The target, a bacterial BRCT domain-containing protein: MLSLGFNLERTALESDLKISQGFFYGKRMVFTGKMNHGTRQEMQALARKYGAVVQSSISGNTQYLVCGEKAGQSKIAKAKKSGARVIMENEYFDMLKGPEKKALV

The starting design, a minibinder of 82 residues: SLEELREIAKEEYFKKYDRFENLVDRMAYAKSKAEFERLAREAVAVANEMYALIEKYDLSELLDQFEYLRDEMLRVYRRRNQ

This is the structural model for those sequences.
């Protein structure tokens, strides 16, 4: 069973809430290799939940290549040639959460 | 030389790697059963070519990567057939 929830709920809630303003909102990105935090498909779905534009191949408008373990050398080289930033999975999660902020009590 | 042939085979393997990941992504979001099955057959063909390269040129260092990719495709296939 596939959920329609994020896109529909996001549309319904955006007028009242400021959500999905994370670093990757609107960013074009590709995921490659073995992910440690879930399947590559789960990682792609999470990125879409936060408003990223997930692509299946590197193109001239790709901004980020997220690499897990065992990523393909050809895709990394293509990303660098096209100007995409190559980031590792842990760096992706750090950027997804935004800058660390200290709570004021 | 033999080492040159192995390096050429690795380059070919990684081109197929990129194609394979693209096919798996397209399988996951295919809009029809016919398109899904076509992509799956093509993905299997590419996987067989990748394995043949590993076997023919003794690229055993790529075997764990290949097995992960094959298993990823199989997980996507099974999920869409439920």
């Amino acid at each position: 069973m596939l959920s329609l929830g994020f896109n529909l709920e996001r549309t319904a809630l955006e007028s009242d809430l400021k959500i999905s303003q994370g670093f990757f909102y609107g960013k074009r990105m590709v995921f490659t290799g073995k992910m440690n935090h879930g399947t590559r498909q789960e990682m792609q779905a999470l990125a879409r939940k936060y408003g990223a534009v997930v692509q299946s191949s590197i193109s001239g408008n790709t901004q980020y290549l997220v690499c897990g373990e065992k990523a393909g050398q050809s895709k990394i080289a293509k990303a660098k040639k096209s100007g995409a930033r190559v980031i590792m999975e842990n760096e992706y999660f750090d950027m997804l959460k935004g800058p660390e902020k200290k709570a004021l009590v | 030389s033999l080492e040159e042939l192995r390096e050429i085979a690795k380059e070919e393997y990684f081109k197929k790697y990129d194609r394979f990941e693209n096919l798996v992504d397209r399988m996951a979001y295919a809009k029809s059963k016919a398109e899904f099955e076509r992509l799956a057959r093509e993905a299997v063909a590419v996987a067989n070519e990748m394995y043949a390269l590993i076997e023919k040129y003794d690229l055993s260092e790529l075997l764990d990567q290949f097995e992960y990719l094959r298993d990823e495709m199989l997980r996507v296939y099974r999920r869409r057939n439920q």

The site centred on the target's R40 and was rich in positive charge, with K34, R48, K70 and K75 also taking part. Binder helix 1 met it with the acidic residues D18, E21 and D25, and laid F14 and Y17 against the target's stretch from K70 to Q73. Binder helix 3 added contacts through Q65, Y68, E72 and V76.

All structures and outcomes here were computed rather than measured, with each mutation judged by how a model rated the predicted interface. Every trial began from the best design so far, called the parent.

Trial 1 combined D25Y and Y68R. Binder D25 formed a salt bridge with target R40, hydrogen-bonded to Q44 and touched S56, while binder Y68 rested on target K34. The variant came out far behind in the prediction and could not be placed reliably on the target. Removing an acid and adding an arginine probably suited this basic site poorly, though neither change was tested alone.

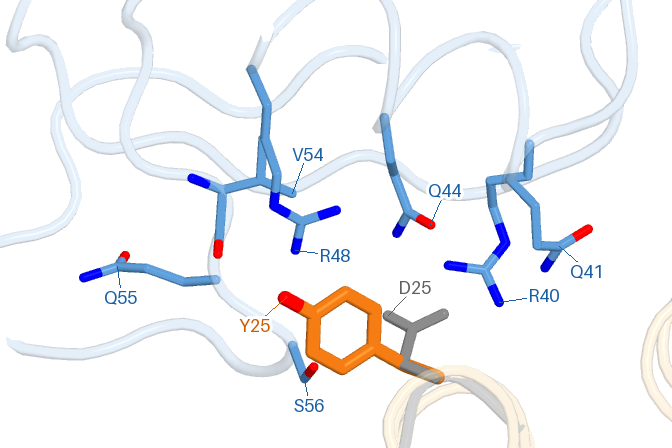
D25Y overlaid on the parent's pose, with the old side chain gray, the new one orange and target residues, including R40, Q44 and S56, blue. Only one of the repeated predictions is pictured each time, with dashes for its possible hydrogen bonds; some don't hold up in repeat predictions, and the text doesn't count them.

Trial 2 made Y17F and R79M. Binder Y17 lay against target G72 and hydrogen-bonded to the backbone of K70 and G72, whereas binder R79 had no lasting contact. The pair was predicted to strengthen binding and became the parent. F17 gave up the hydrogen bonds but covered target A71 as well as G72, and M79 remained unengaged. A plain ring may have fitted these small loop residues better, although an indirect effect of M79 was also possible.

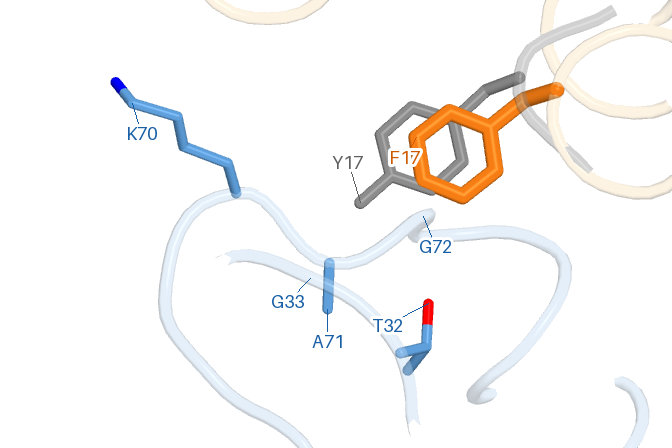
Y17F beside target K70, A71 and G72.

Trial 3 introduced E21L and V24T in helix 1. Binder E21 formed salt bridges with target R40 and K75 and hydrogen bonds with T32 and the backbone of G33. Binder V24 only grazed target R40 and Q41. Predicted binding weakened sharply, and no dependable complex emerged. A leucine side chain could supply none of the glutamate's polar bonds, making it the likelier cause.

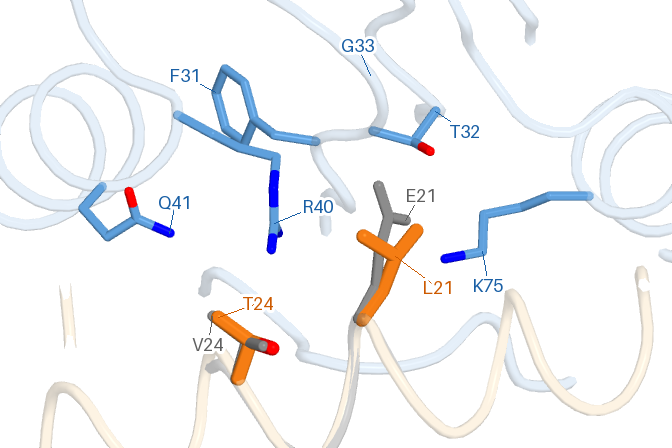
E21L and V24T on the parent's pose, near target T32, R40, Q41 and K75.

Trial 4 paired V24N with R75K. Binder V24 sat at the edge of target R40 and Q41, and binder R75, in helix 3, leaned on target T39 and hydrogen-bonded to Q41. The design fell far behind in the prediction, its position uncertain. Lysine may have lacked arginine's reach, or asparagine, a poor helix former, may have unsettled helix 1.

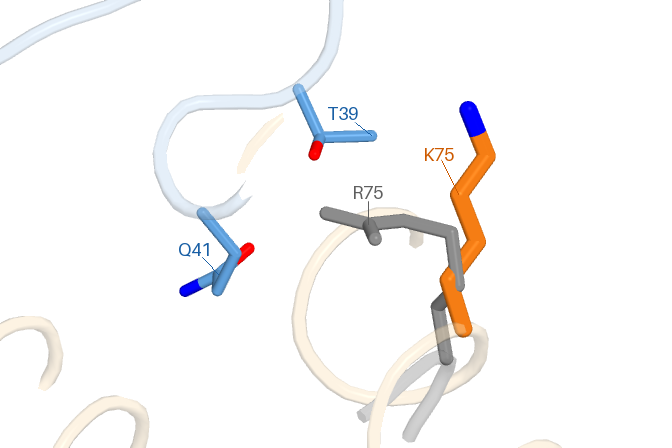
R75K beside target T39 and Q41.

Trial 5 made the single mutation N22S, at a helix 1 residue that hydrogen-bonded to target S57. It was predicted to weaken binding greatly, and the model found no convincing arrangement of the two chains. Serine can also form hydrogen bonds, but it is shorter and perhaps could not span the gap. Keeping the position polar was not enough.

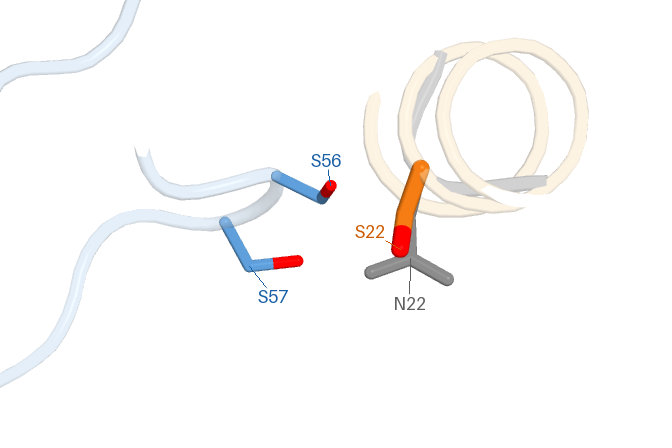
N22S on the parent's pose, near target S56 and S57.

Trial 6 changed helix 3 with Y68D and R75Y. In the parent, Y68 lay against target K34 and K70, while binder R75 contacted target T39 and Q41. The prediction put the variant far behind, with no trustworthy contacts to inspect. Although aspartate complements lysine in charge, it offers no broad face for the lysine's carbon chain. That loss, the loss of the arginine, or both could have been responsible.

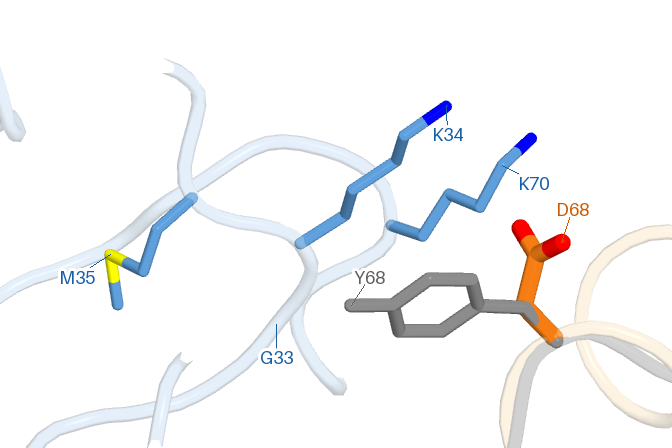
Y68D on the parent's pose, near target K34 and K70.

Trial 7 placed two arginines in helix 1, E21R and Y29R. Binder E21 bridged target R40 and K75, and binder Y29 both touched and hydrogen-bonded to target R48. Modelled binding was much weaker, and the binder had no settled position. Each mutation set a positive charge opposite positive target residues, so repulsion was a plausible reason.

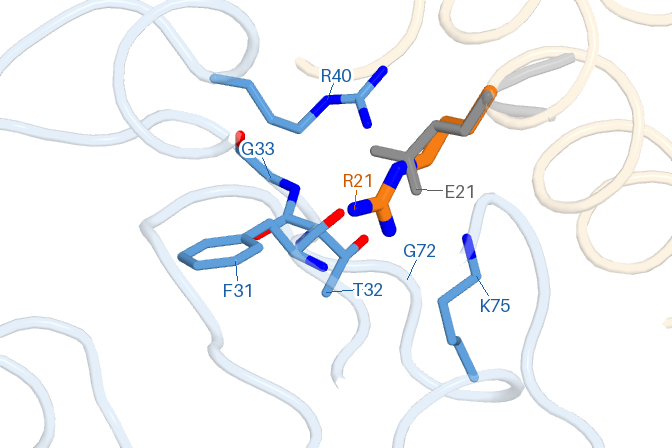
E21R on the parent's pose, near target T32, R40 and K75.

Trial 8 combined A28R and Y68F. Binder A28, in helix 1, brushed target Q41, and binder Y68 rested on target K34 and K70. This pair came out far behind in the prediction, without a reliable complex. Phenylalanine kept the ring, which cast suspicion on the bulky new positive charge at position 28, but a role for the tyrosine hydroxyl could not be excluded.

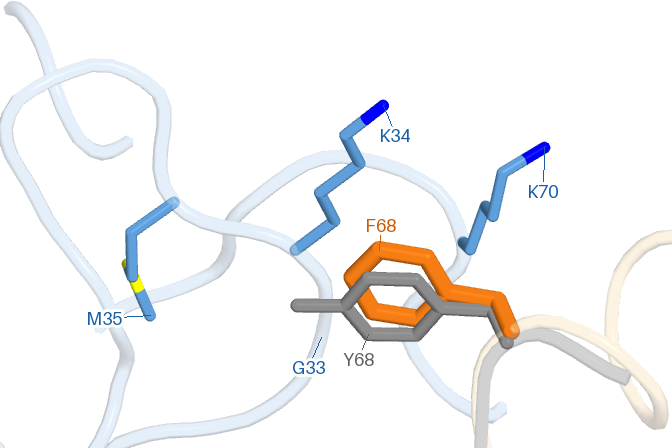
Y68F on the parent's pose, near target G33, K34 and K70.

Trial 9 made F14A and Y68S. Binder F14 covered target G72 and Q73, while binder Y68 met target K34 and K70. The mutations were predicted to weaken binding severely, and the docking became uncertain. Replacing two rings with small side chains probably removed too much packing surface, though the share of each was unknown.

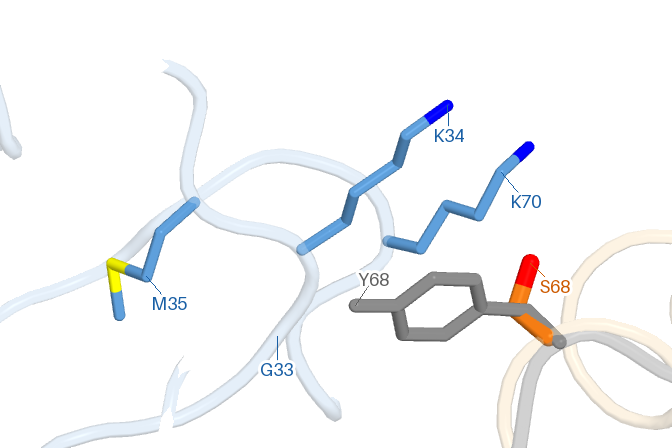
Y68S on the parent's pose, near target K34 and K70.

Trial 10 tested E21L alone, replacing the glutamate that linked target T32, G33, R40 and K75. The variant trailed far behind in the prediction and had no well-defined placement. This mutation was therefore sufficient to produce a loss like that of trial 3, without V24T. Together with trial 7, it suggested that this spot needed a carboxylate to pair with the two basic residues and accept hydrogen bonds.

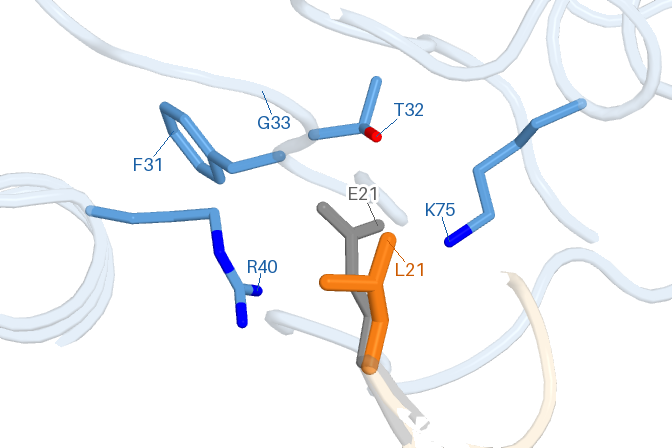
E21L on the parent's pose, near target T32, G33, R40 and K75.

Trial 11 made Y29L, toward the end of helix 1, where the tyrosine lay against target R48 and hydrogen-bonded to it. The mutation was predicted to strengthen binding greatly, and it joined Y17F and R79M in the parent. L29 made only glancing contact with target R48, so the contacts did not explain the gain. Leucine's strong preference for helices may have steadied the binder itself.

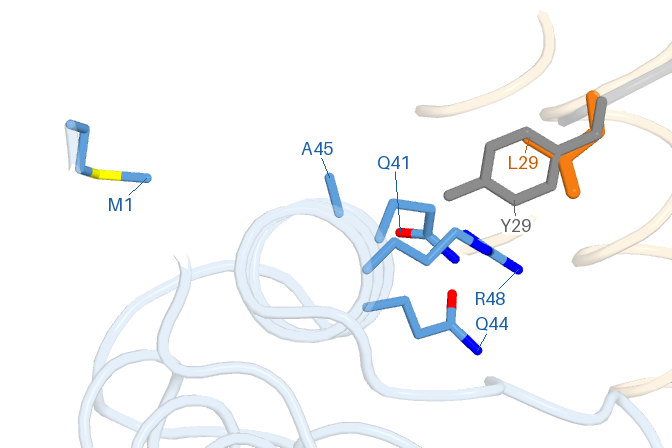
Y29L beside target Q44, A45 and R48.

Trial 12 introduced F14I, replacing the ring that covered target G72 and Q73. It came out about level in the prediction, and the parent was kept. I14 touched target Q73 and S74 instead, and binder F17 lost its contact with target A71. Binder D18 traded its hydrogen bond to target S74 for packing, and its packing against target K75 for a salt bridge, while binder N22 gained a hydrogen bond to that lysine. The gains and losses apparently cancelled.

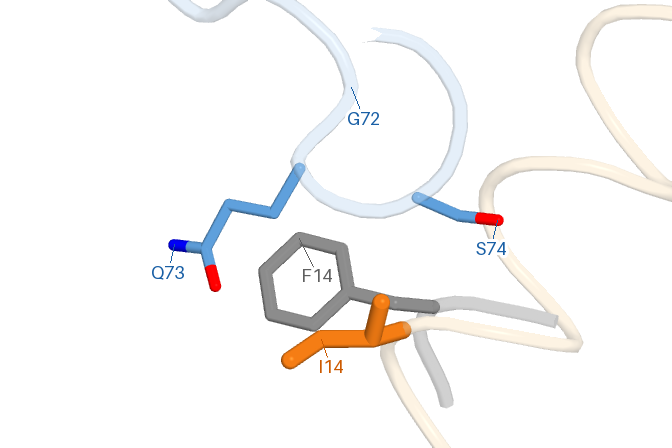
F14I beside target G72, Q73 and S74.

Trial 13 paired F14P with D64S. Binder F14 lay on target G72 and Q73, and binder D64, in helix 3, skimmed target K70. Predicted binding weakened, although the complex still formed. P14 touched only target S74, and S64 stayed marginal. Binder D18 gained contact with target S74 and a hydrogen bond to the K75 backbone, and binder Q65 gained one to the backbone of target A71. These additions may have been outweighed by proline's small surface and strain on the helix, or by the loss of an acid near a lysine.

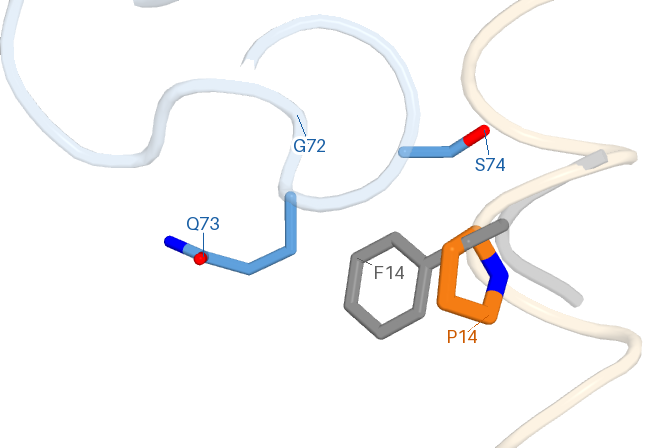
F14P beside target G72, Q73 and S74.

Trial 14 made N22V and E72A. Binder N22 hydrogen-bonded to target S57, while binder E72, in helix 3, lay against target R40 and formed a salt bridge with it. The variant came out far behind in the prediction, and its interface could not be defined. Neither new side chain could make those polar bonds, so either mutation might have accounted for the loss.

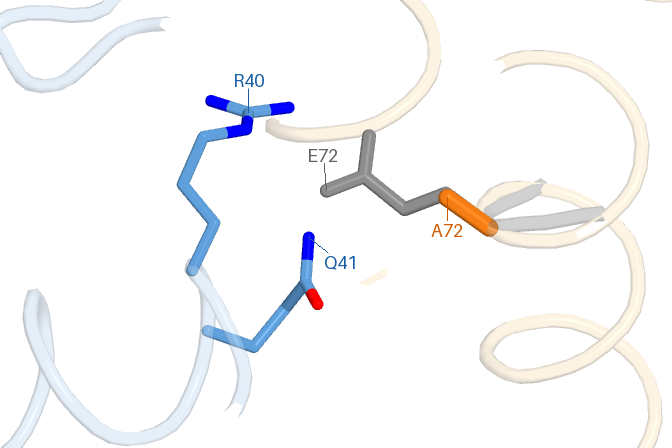
E72A on the parent's pose, near target R40 and Q41.

Trial 15 combined F17H and V24S. Binder F17 rested on target A71 and G72, and binder V24 lightly touched target R40 and Q41. Computed binding weakened greatly, leaving no credible docking. Both changes replaced nonpolar side chains with smaller, polar ones, which may have loosened packing against the target or within the binder.

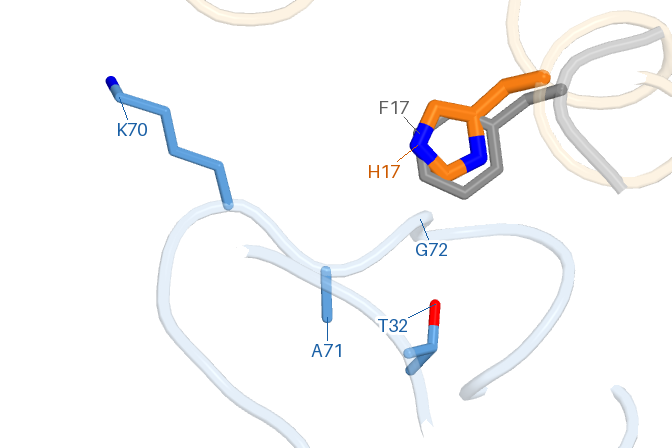
F17H beside target K70, A71 and G72.

Trial 16 introduced N22H and E72H, at the binder residues that bonded to target S57 and R40, respectively. The prediction left this design far behind and its placement in doubt. Histidine is polar, but it is bulkier than asparagine and lacks glutamate's negative charge, so it probably reproduced one or both interactions poorly.

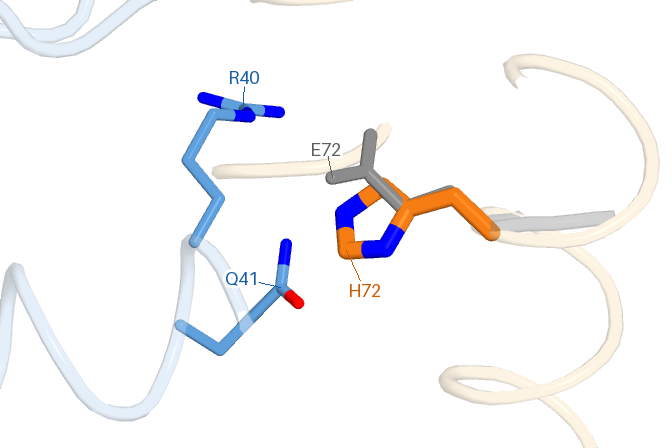
E72H on the parent's pose, near target R40 and Q41.

Trial 17 made F17I and A28E. Binder F17 covered target A71 and G72, while binder A28 just reached target Q41. The pair was predicted to weaken binding sharply, and no reliable complex resulted. Branched isoleucine may have fitted the loop less well than a flat ring, or position 28 may have had little room for a longer side chain. An extra acid was thus no guarantee of a gain, even at a basic site.

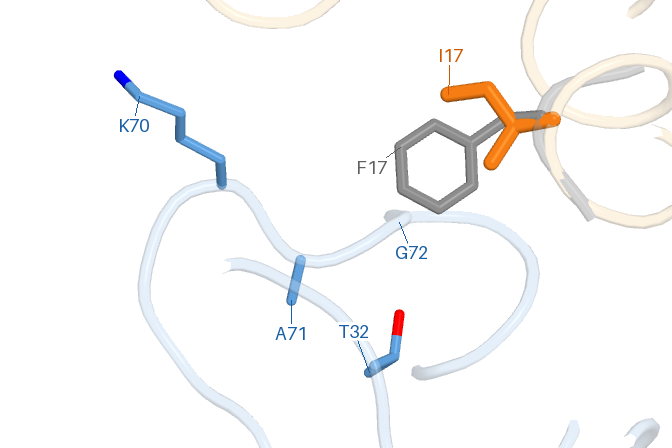
F17I on the parent's pose, near target A71 and G72.

Trial 18 combined V24T and Y68W. Binder V24 grazed target R40 and Q41, and binder Y68 lay against target K34 and K70. The variant came out ahead in the prediction, and both mutations were kept. T24 made the same faint contacts as valine, whose shape it shares, while W68 retained both lysines and extended onto target G33. The larger ring was a plausible source of the gain, although it was not tested alone. Binder D18 and Q65 also gained hydrogen bonds to the backbone of target K75 and A71, respectively.

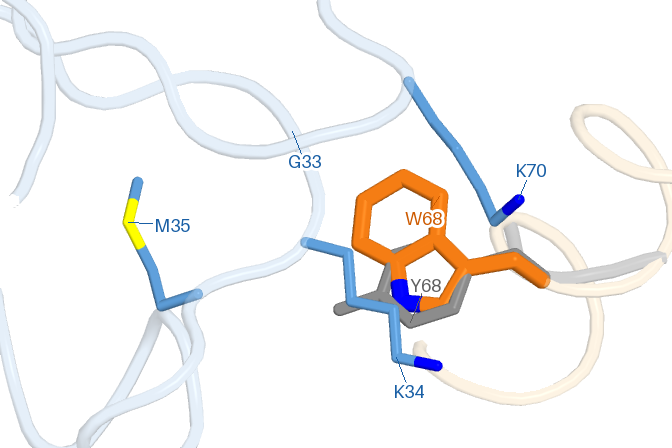
Y68W beside target G33, K34 and K70.

The best design overall carried Y17F, V24T, Y29L, Y68W and R79M, and it came out far ahead of the starting design in the prediction, with a confidently modelled interface.

Its sequence: SLEELREIAKEEYFKKFDRFENLTDRMALAKSKAEFERLAREAVAVANEMYALIEKYDLSELLDQFEWLRDEMLRVYRMRNQ

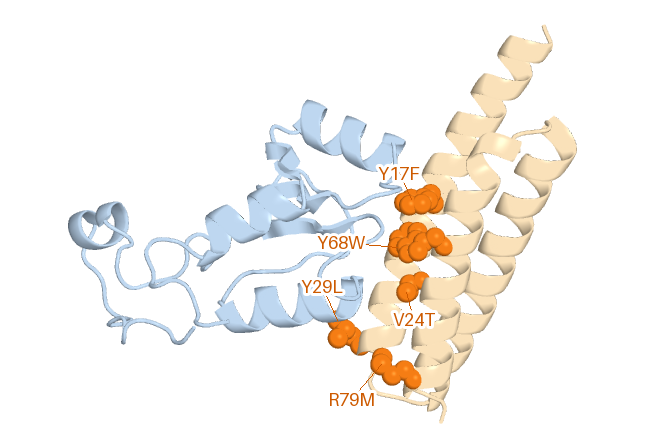
The whole final complex, with the target pale blue, the binder pale orange and the side chains that differ from the start as orange spheres.

Against this target, the predictions favored a binder with an acidic centre. Binder E21, D25 and E72 all paired with target R40, and binder D18 engaged target S74, K75 and K78. The evidence was clearest for glutamate at binder position 21 and for the neighbouring asparagine at 22, which reached target S57, since a single mutation at either caused a large predicted loss. D25 and E72 were changed only in pairs, and D18, like the helix 3 contacts Q65 and V76, was never varied.

Around that centre, the predictions favored broad nonpolar side chains against the target's loops: phenylalanine at binder position 17, phenylalanine or isoleucine at 14, and tryptophan at 68, tested together with threonine at 24. Leucine was strongly preferred to tyrosine at 29 despite making less contact, and the leading designs kept alanine at 28 and arginine at 75. The changes to avoid, on evidence drawn largely from paired mutations, were removing the central acids, adding positive charge opposite the target's basic residues, replacing N22, shrinking the rings to small side chains and putting proline at position 14.